# Reviewing a helical minibinder for glutathione-dependent formaldehyde-activating enzyme

The binder covers a patch of strands, loops and a short helix on glutathione-dependent formaldehyde-activating enzyme from Pseudomonadota. This surface mixes a phenylalanine, prolines and a cysteine with acidic and basic side chains, and the 75-residue binder lays two helices across it. All structures and binding changes here are a computer model's predictions rather than experimental observations.

Target sequence: MSHSGNCLCGGVRYVLRGELGPITLCHCSQCRKAQGGAAAAVSPVCTAEFEITQGRDLLRAWESSPGKERVFCGRCGSPLYSRRVAETDFPRLRIGSLDAPVGPRPMSSSAARPTGT

Starting binder: KIIIIIKIIKTIKIINKLERKMRKIKRKAYKLMAEGDSKENQRKVRKLARKVRKLDKRLRRNERILRILIKILLN

Structure prediction before any mutation:
């Protein structure tokens, strides 16, 4: 299974050759400020399966706290992933950057809900 | 012709086994990450990541083999 994504301007593109990890919502103040929302929806992914296919030179990293970098498109500002210096093998992907929507959502009246794609 | 089909089936089985093994290792790593950031857990996560990288290399090689075998069968 494969996923793809990009930043808002389309300059940075990536592919993920594996499945997403567990999707979580982070409500901490850094995630709120970095994304402009109530939470960041994130999934760990494996670096071996994750490839920037376009626009690597547009990427910028900001060390938001000691040992944690937030990677975003330097042209449009779109958050893409974060990583820790001590565990570079499993970056946390911002799933809002995926081409197709995924993730949990509240079920209001439906009998079924999507399972990660 | 039948030999090629047998090789294709074997290669698909290897690919599926590698994918299942990688999924198990990733799940184990994600559990350790959720338990905390101790130096011991970080070391264990790095070890598991190396295993995933090795399995990924084998997966890519077998995917190339499968593509070649399919080309041979279709010619």
């Amino acid at each position: 299974m494969s996923h793809s994504g990009n930043c808002l301007c389309g300059g940075v593109r990536y592919v993920l050759r594996g499945e997403l990890g567990p999707i979580t919502l982070c409500h901490c103040s850094q995630c709120r400020k970095a994304q402009g929302g109530a939470a960041a929806a994130v999934s760990p992914v494996c670096t071996a399966e994750f490839e920037i296919t376009q626009g690597r030179d547009l990427l910028r990293a900001w060390e938001s706290s000691p040992g944690k970098e937030r990677v975003f498109c330097g042209r449009c500002g779109s958050p893409l992933y974060s990583r820790r210096v001590a565990e570079t093998d499993f970056p946390r992907l911002r799933i809002g950057s995926l081409d197709a929507p995924v993730g949990p959502r509240p079920m209001s009246s439906s009998a079924a809900r999507p399972t990660g794609t | 012709k039948i030999i090629i089909i047998i090789k294709i089936i074997k290669t698909i089985k290897i690919i599926n086994k590698l994918e299942r093994k990688m999924r198990k290792i990733k799940r184990k790593a994600y559990k350790l990450m959720a338990e905390g950031d101790s130096k011991e857990n970080q070391r264990k996560v790095r070890k598991l990541a190396r295993k995933v990288r090795k399995l990924d290399k084998r997966l890519r090689r077998n995917e190339r083999i499968l593509r070649i075998l399919i080309k041979i069968l279709l010619n």

Each round alters the reference, meaning the best design so far, and is compared with it.

## Round 1: Arg46 to Lys

Binder Arg46, on the second helix, grazes target Ala86 and Asp89. With lysine, computed binding is essentially unchanged, so the reference stands. Lys46 brushes only Ala86, and keeping the charge at such a light contact probably disturbs little.

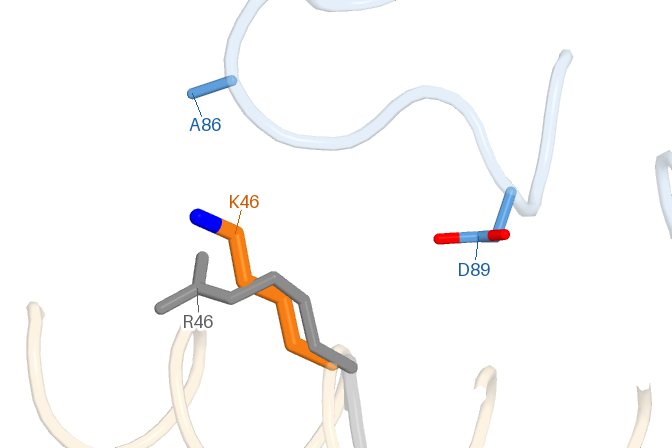
Arg46 to Lys beside target Ala86 and Asp89, with the old side chain in gray, the new one in orange and target residues in blue. Only one of the repeated predictions is pictured each time, with dashes for its possible hydrogen bonds; the text counts only contacts that most of the models share.

## Round 2: Val45 to Ile

On the same helix, binder Val45 rests against target Phe90. The replacement is predicted to improve binding and becomes the reference. Ile45 retains that contact and also meets target Glu87. Its extra carbon plausibly fills the space beside this loop better.

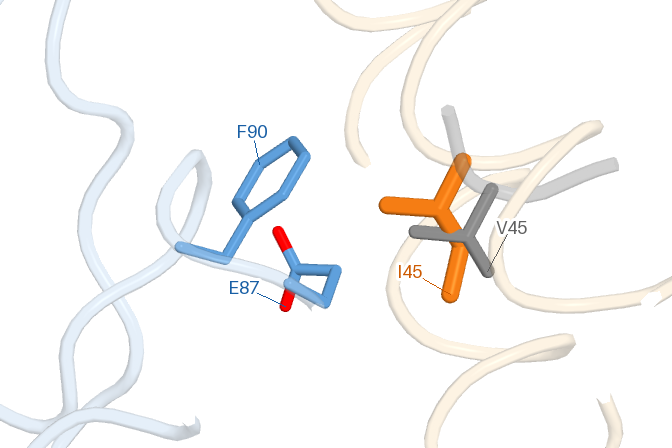
Val45 to Ile near target Glu87 and Phe90.

## Round 3: Arg23 to His

Binder Arg23, on the first helix, makes only glancing contact with target Glu19. Histidine leaves predicted binding about level and is not kept. It forms a hydrogen bond to that glutamate, but exposed polar pairs compete with water, which may limit their value.

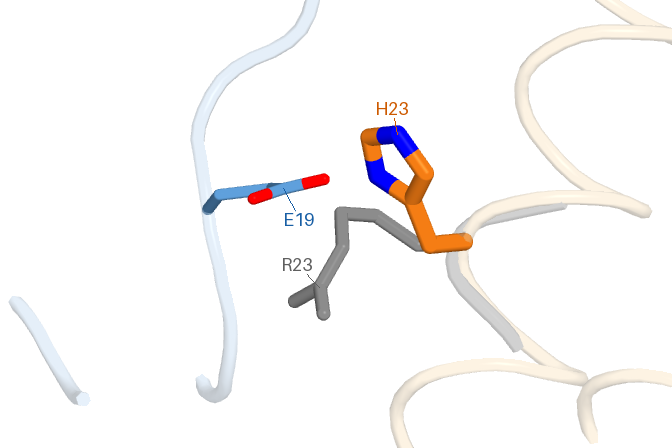
Arg23 to His next to target Glu19.

## Round 4: Glu19 to Ala

The binder's own Glu19, on the first helix, has no lasting contact with the target. The model finds the replacement neutral, and the glutamate stays. Alanine makes no steady contact either, consistent with a position outside the interface.

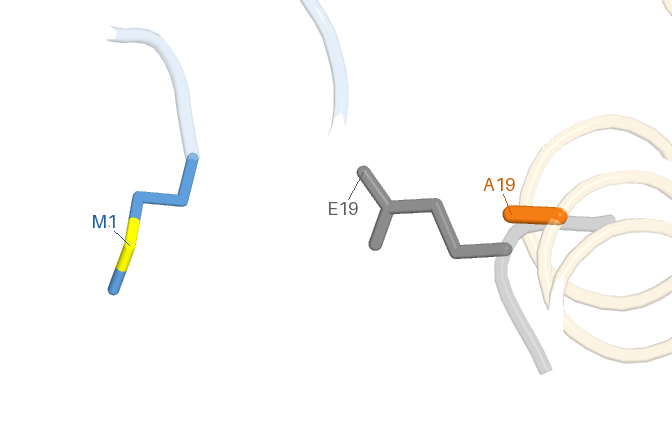
Binder Glu19 to Ala, drawn with target Met1.

## Round 5: Val52 to Asp

Binder Val52, on the second helix, lies against target Cys46. Computed binding goes down sharply with aspartate, which is discarded. Asp52 still meets the cysteine but brings its negative charge close to target Glu49. Binder Arg46 and Arg60 also lose hydrogen bonds to the backbone of target Ala86 and Ala48, respectively. Repulsion, together with the cost of drawing a carboxylate out of water, is the likely cause.

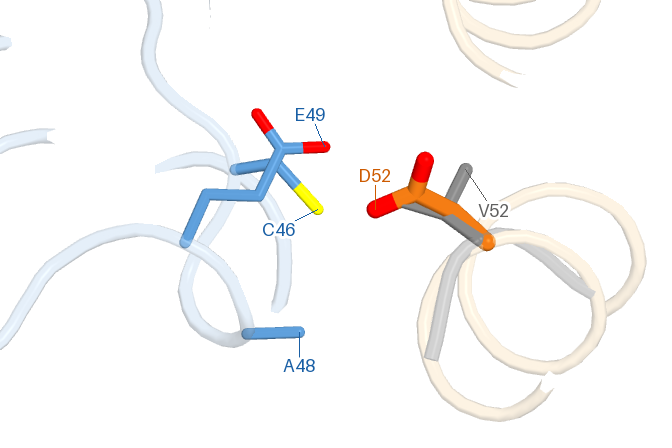
Val52 to Asp among target Cys46, Ala48 and Glu49.

## Round 6: Arg27 to Gln and Arg53 to Ala

Binder Arg27, on the first helix, has no steady partner, while Arg53, on the second, forms a salt bridge with target Asp89. Together the replacements are computed to be favorable, and both enter the reference.

Gln27 remains clear of the target, Ala53 just grazes target Ala48, and binder Arg60 loses its hydrogen bond to that residue's backbone. The contacts do not explain the gain, and neither replacement can be credited alone. The Asp89 salt bridge does appear dispensable.

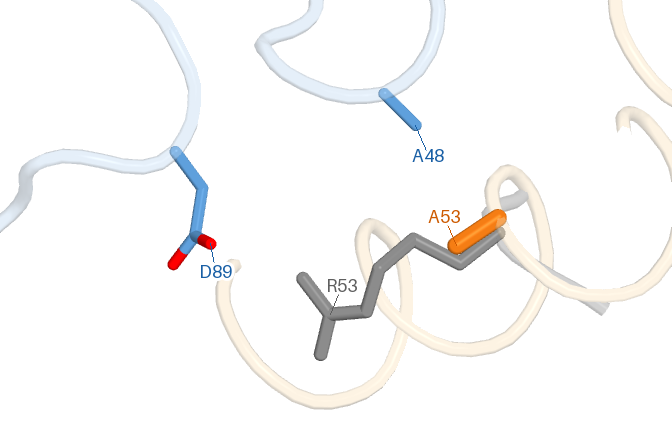
Arg53 to Ala with target Ala48 and Asp89.

## Round 7: Lys31 to Arg

Binder Lys31, on the first helix, does not engage the target. Predicted binding holds steady with arginine, leaving the reference as it is. Arg31 keeps the charge and likewise finds no partner.

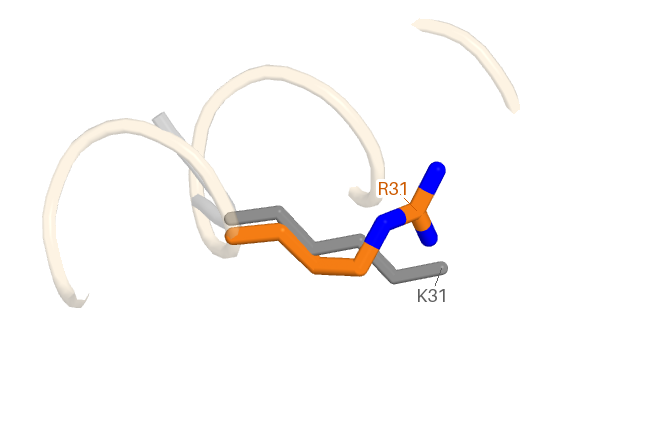
Lys31 to Arg, with no target residue near enough to draw.

## Round 8: Tyr30 to Ser

Binder Tyr30, on the first helix, spans target Gly21, Pro22, Pro44 and Phe90. The serine variant is less likely to bind, by the model, and is dropped.

Ser30 reaches only Pro22. Binder Lys26 gives up its packing against target Glu49, instead meeting Gly21 and Phe90 and hydrogen bonding to the backbone of target Glu19. These new contacts apparently cannot make up for a broad aromatic ring, which suits proline and phenylalanine surfaces.

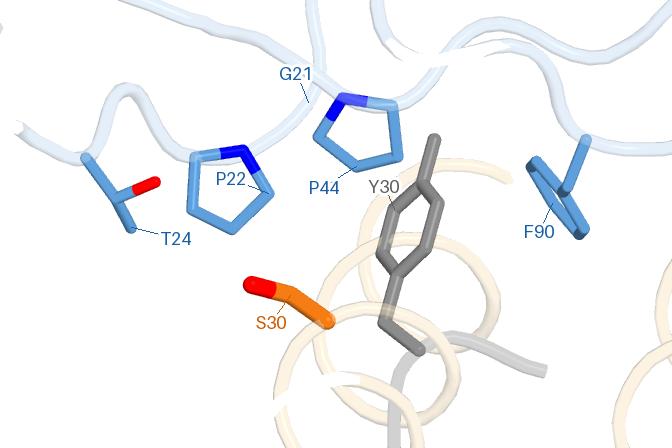
Tyr30 to Ser amid target Gly21, Pro22, Thr24, Pro44 and Phe90.

## Round 9: Ile45 to Met

Binder Ile45 contacts target Glu87 and Phe90. Methionine makes no clear difference to computed binding, so isoleucine remains. Met45 has the same partners, while binder Met33, Asp37 and Ala49 gain contacts with target Arg92, Arg84 and Phe90, respectively. Either of these larger nonpolar side chains seems to fill the site adequately.

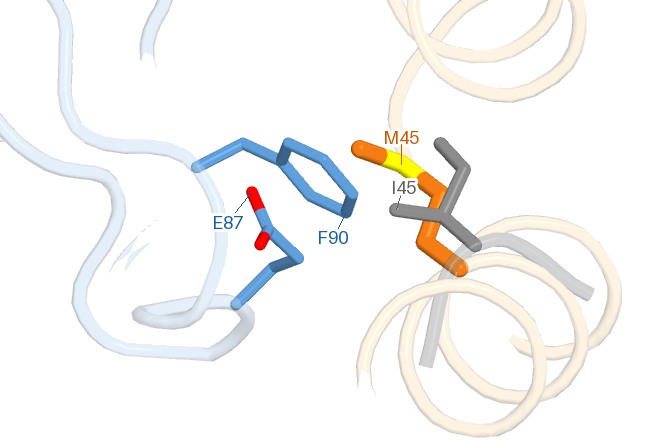
Ile45 to Met against target Glu87 and Phe90.

## Round 10: Ala49 to Leu and Ala53 to Val

On the second helix, binder Ala49 sits against target Asp89, and Ala53 skims target Ala48. This pair is predicted to impair binding severely and is set aside. Leu49 touches both Asp89 and Phe90, while Val53 still only skims Ala48. Added bulk may stop the helix from seating closely, though the two effects cannot be separated.

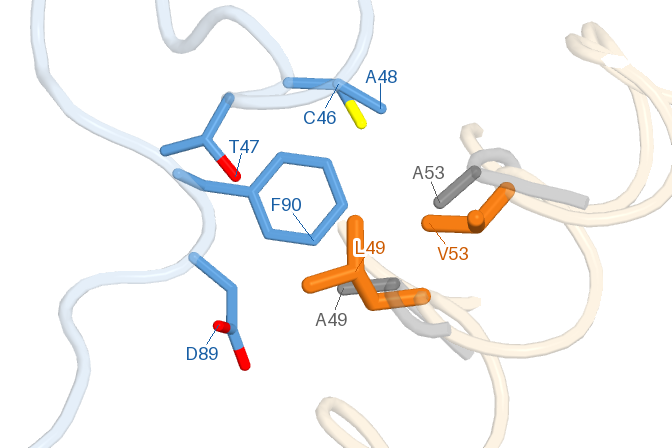
Ala49 to Leu and Ala53 to Val facing target Cys46, Thr47, Ala48, Asp89 and Phe90.

## Round 11: Met22 to Asn

Binder Met22, on the first helix, leans on target Glu49. The model rates asparagine about equal, and the reference is unchanged. Asn22 hydrogen bonds to the same glutamate, apparently an even trade for the packing.

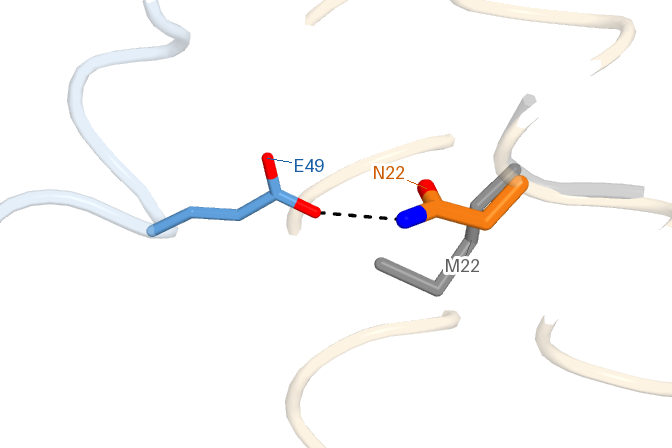
Met22 to Asn beside target Glu49.

## Round 12: Met33 to Gln and Arg60 to Gln

Binder Met33, on the first helix, covers target Pro44 and Phe90. Arg60, on the second, lies against the like-charged target Arg17. Computed binding barely moves, and neither replacement is carried forward.

Gln33 hydrogen bonds to target Glu87, Arg92 and the Phe90 backbone, and to Arg84 through its own backbone. Gln60 stays against Arg17 without the repulsion, and binder Ala49 picks up Phe90. These gains may simply offset the loss of methionine's nonpolar packing.

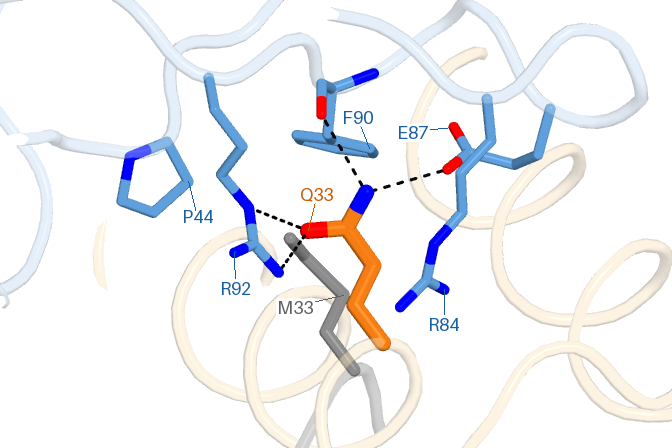
Met33 to Gln among target Pro44, Arg84, Glu87, Phe90 and Arg92.

## Round 13: Asp56 to Val

Binder Asp56, on the second helix, forms a salt bridge with target Arg17 but also sits near target Glu49. With valine, computed binding goes up, giving a new reference. Val56 nestles against target Ala48, while binder Met22 loses contact with Glu49. Relieving repulsion and adding a nonpolar contact probably outweigh the lost salt bridge.

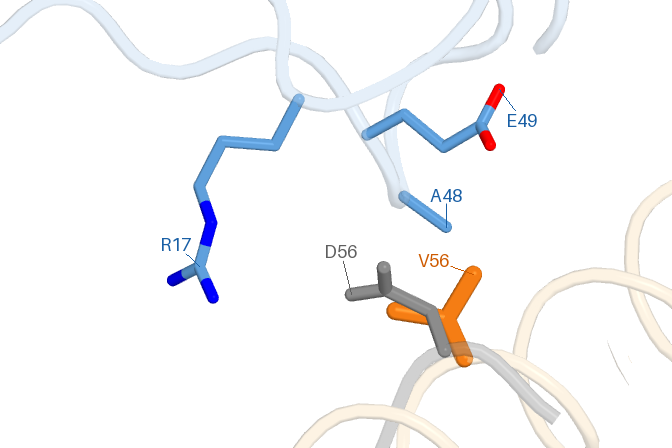
Asp56 to Val near target Arg17, Ala48 and Glu49.

## Round 14: Met33 to Ile

Binder Met33 rests on target Pro44 and Phe90. Isoleucine is computed to be neutral and is not adopted. It keeps Phe90 and exchanges Pro44 for target Arg92, suggesting that this position accepts several shapes.

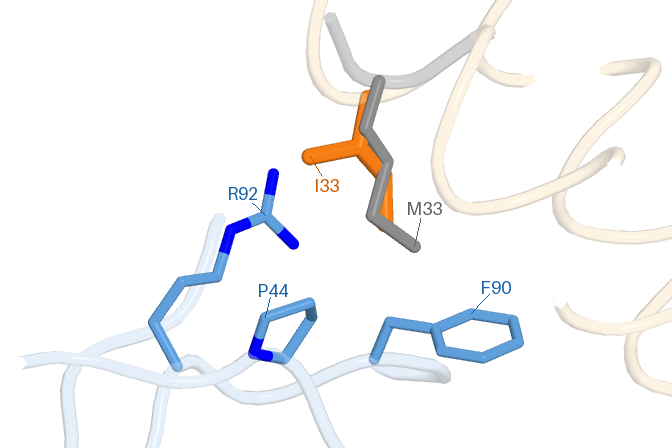
Met33 to Ile with target Pro44, Phe90 and Arg92.

## Round 15: Lys26 to Met and Ile45 to Val

Binder Lys26, on the first helix, lies along target Glu49 and forms a salt bridge with it. Ile45 meets target Glu87 and Phe90. The combination is computed to be strongly unfavorable, so the reference stands.

Met26 preserves the packing but cannot pair charges. Val45 touches both of isoleucine's partners here, and binder Ala49 gains Phe90. Round 2 suggests that valine carries some cost, and the missing salt bridge plausibly adds to it, but Met26 is not tested alone.

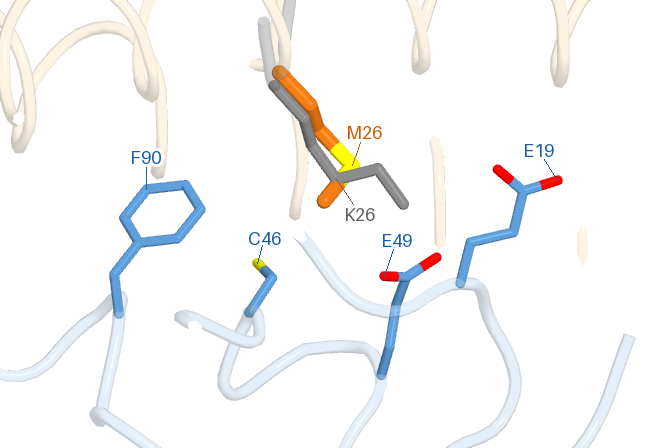
Lys26 to Met near target Glu19, Cys46, Glu49 and Phe90.

## Round 16: Ala49 to Val and Glu63 to Gln

Binder Ala49 contacts target Asp89, while Glu63, farther along the second helix, has no steady partner. By the model, this variant is much less likely to bind, and it is not retained.

Val49 presses against target Cys46, Asp89 and Phe90, Gln63 stays out of contact, and binder Ile45 loses target Glu87. As in round 10, crowding at binder position 49 is a reasonable suspect, although neither round isolates it.

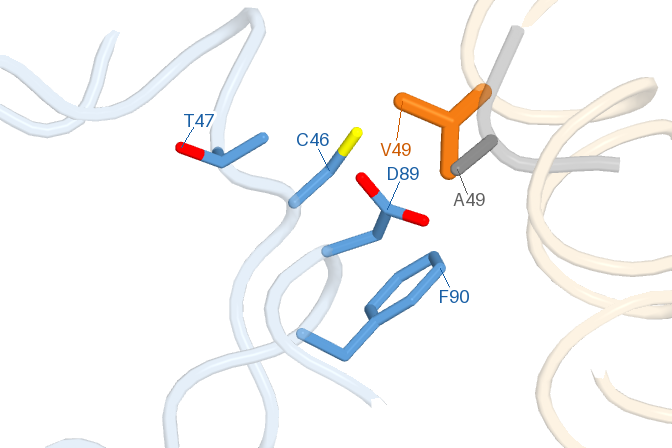
Ala49 to Val among target Cys46, Thr47, Asp89 and Phe90.

## The resulting design

The best design, from round 13, carries Arg27 to Gln, Val45 to Ile, Arg53 to Ala and Asp56 to Val. Its predicted binding is far better than that of the starting design, and the model is confident in the interface.

Final binder: KIIIIIKIIKTIKIINKLERKMRKIKQKAYKLMAEGDSKENQRKIRKLARKVAKLVKRLRRNERILRILIKILLN

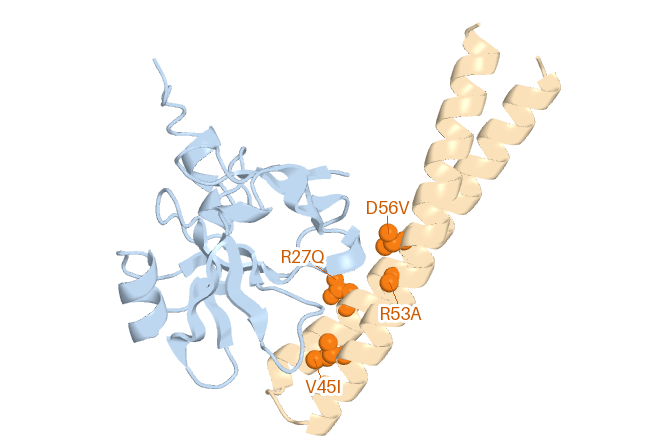
The final complex, with the target in pale blue, the binder in pale orange and side chains that differ from the start as orange spheres.

## What this target wants from a binder

The predictions favor a nonpolar core around target Phe90, built from binder Ala29, Tyr30, Met33 and Ile45. The broad ring at binder position 30 also covers the neighboring prolines. Position 45 does well with isoleucine or methionine, and position 33 is more permissive. Along the second helix, the model prefers valine at 52 and 56, against target Cys46 and Ala48. Alanine is the safest choice at binder positions 49 and 53.

Near target Glu49, the predictions support keeping binder Lys26. Binder Arg23, Asp37 and Arg46 supply polar contacts at the rim, with target Glu19, Arg84 and the Ala86 backbone, though the replacements tried at 23 and 46 change little. The model's results argue against aspartate at binder positions 52 and 56, a small side chain at 30 and, probably, added bulk at 49. Extra hydrogen bonds alone bring no clear predicted gain here, and a salt bridge can be worth giving up when it places an acid beside target Glu49.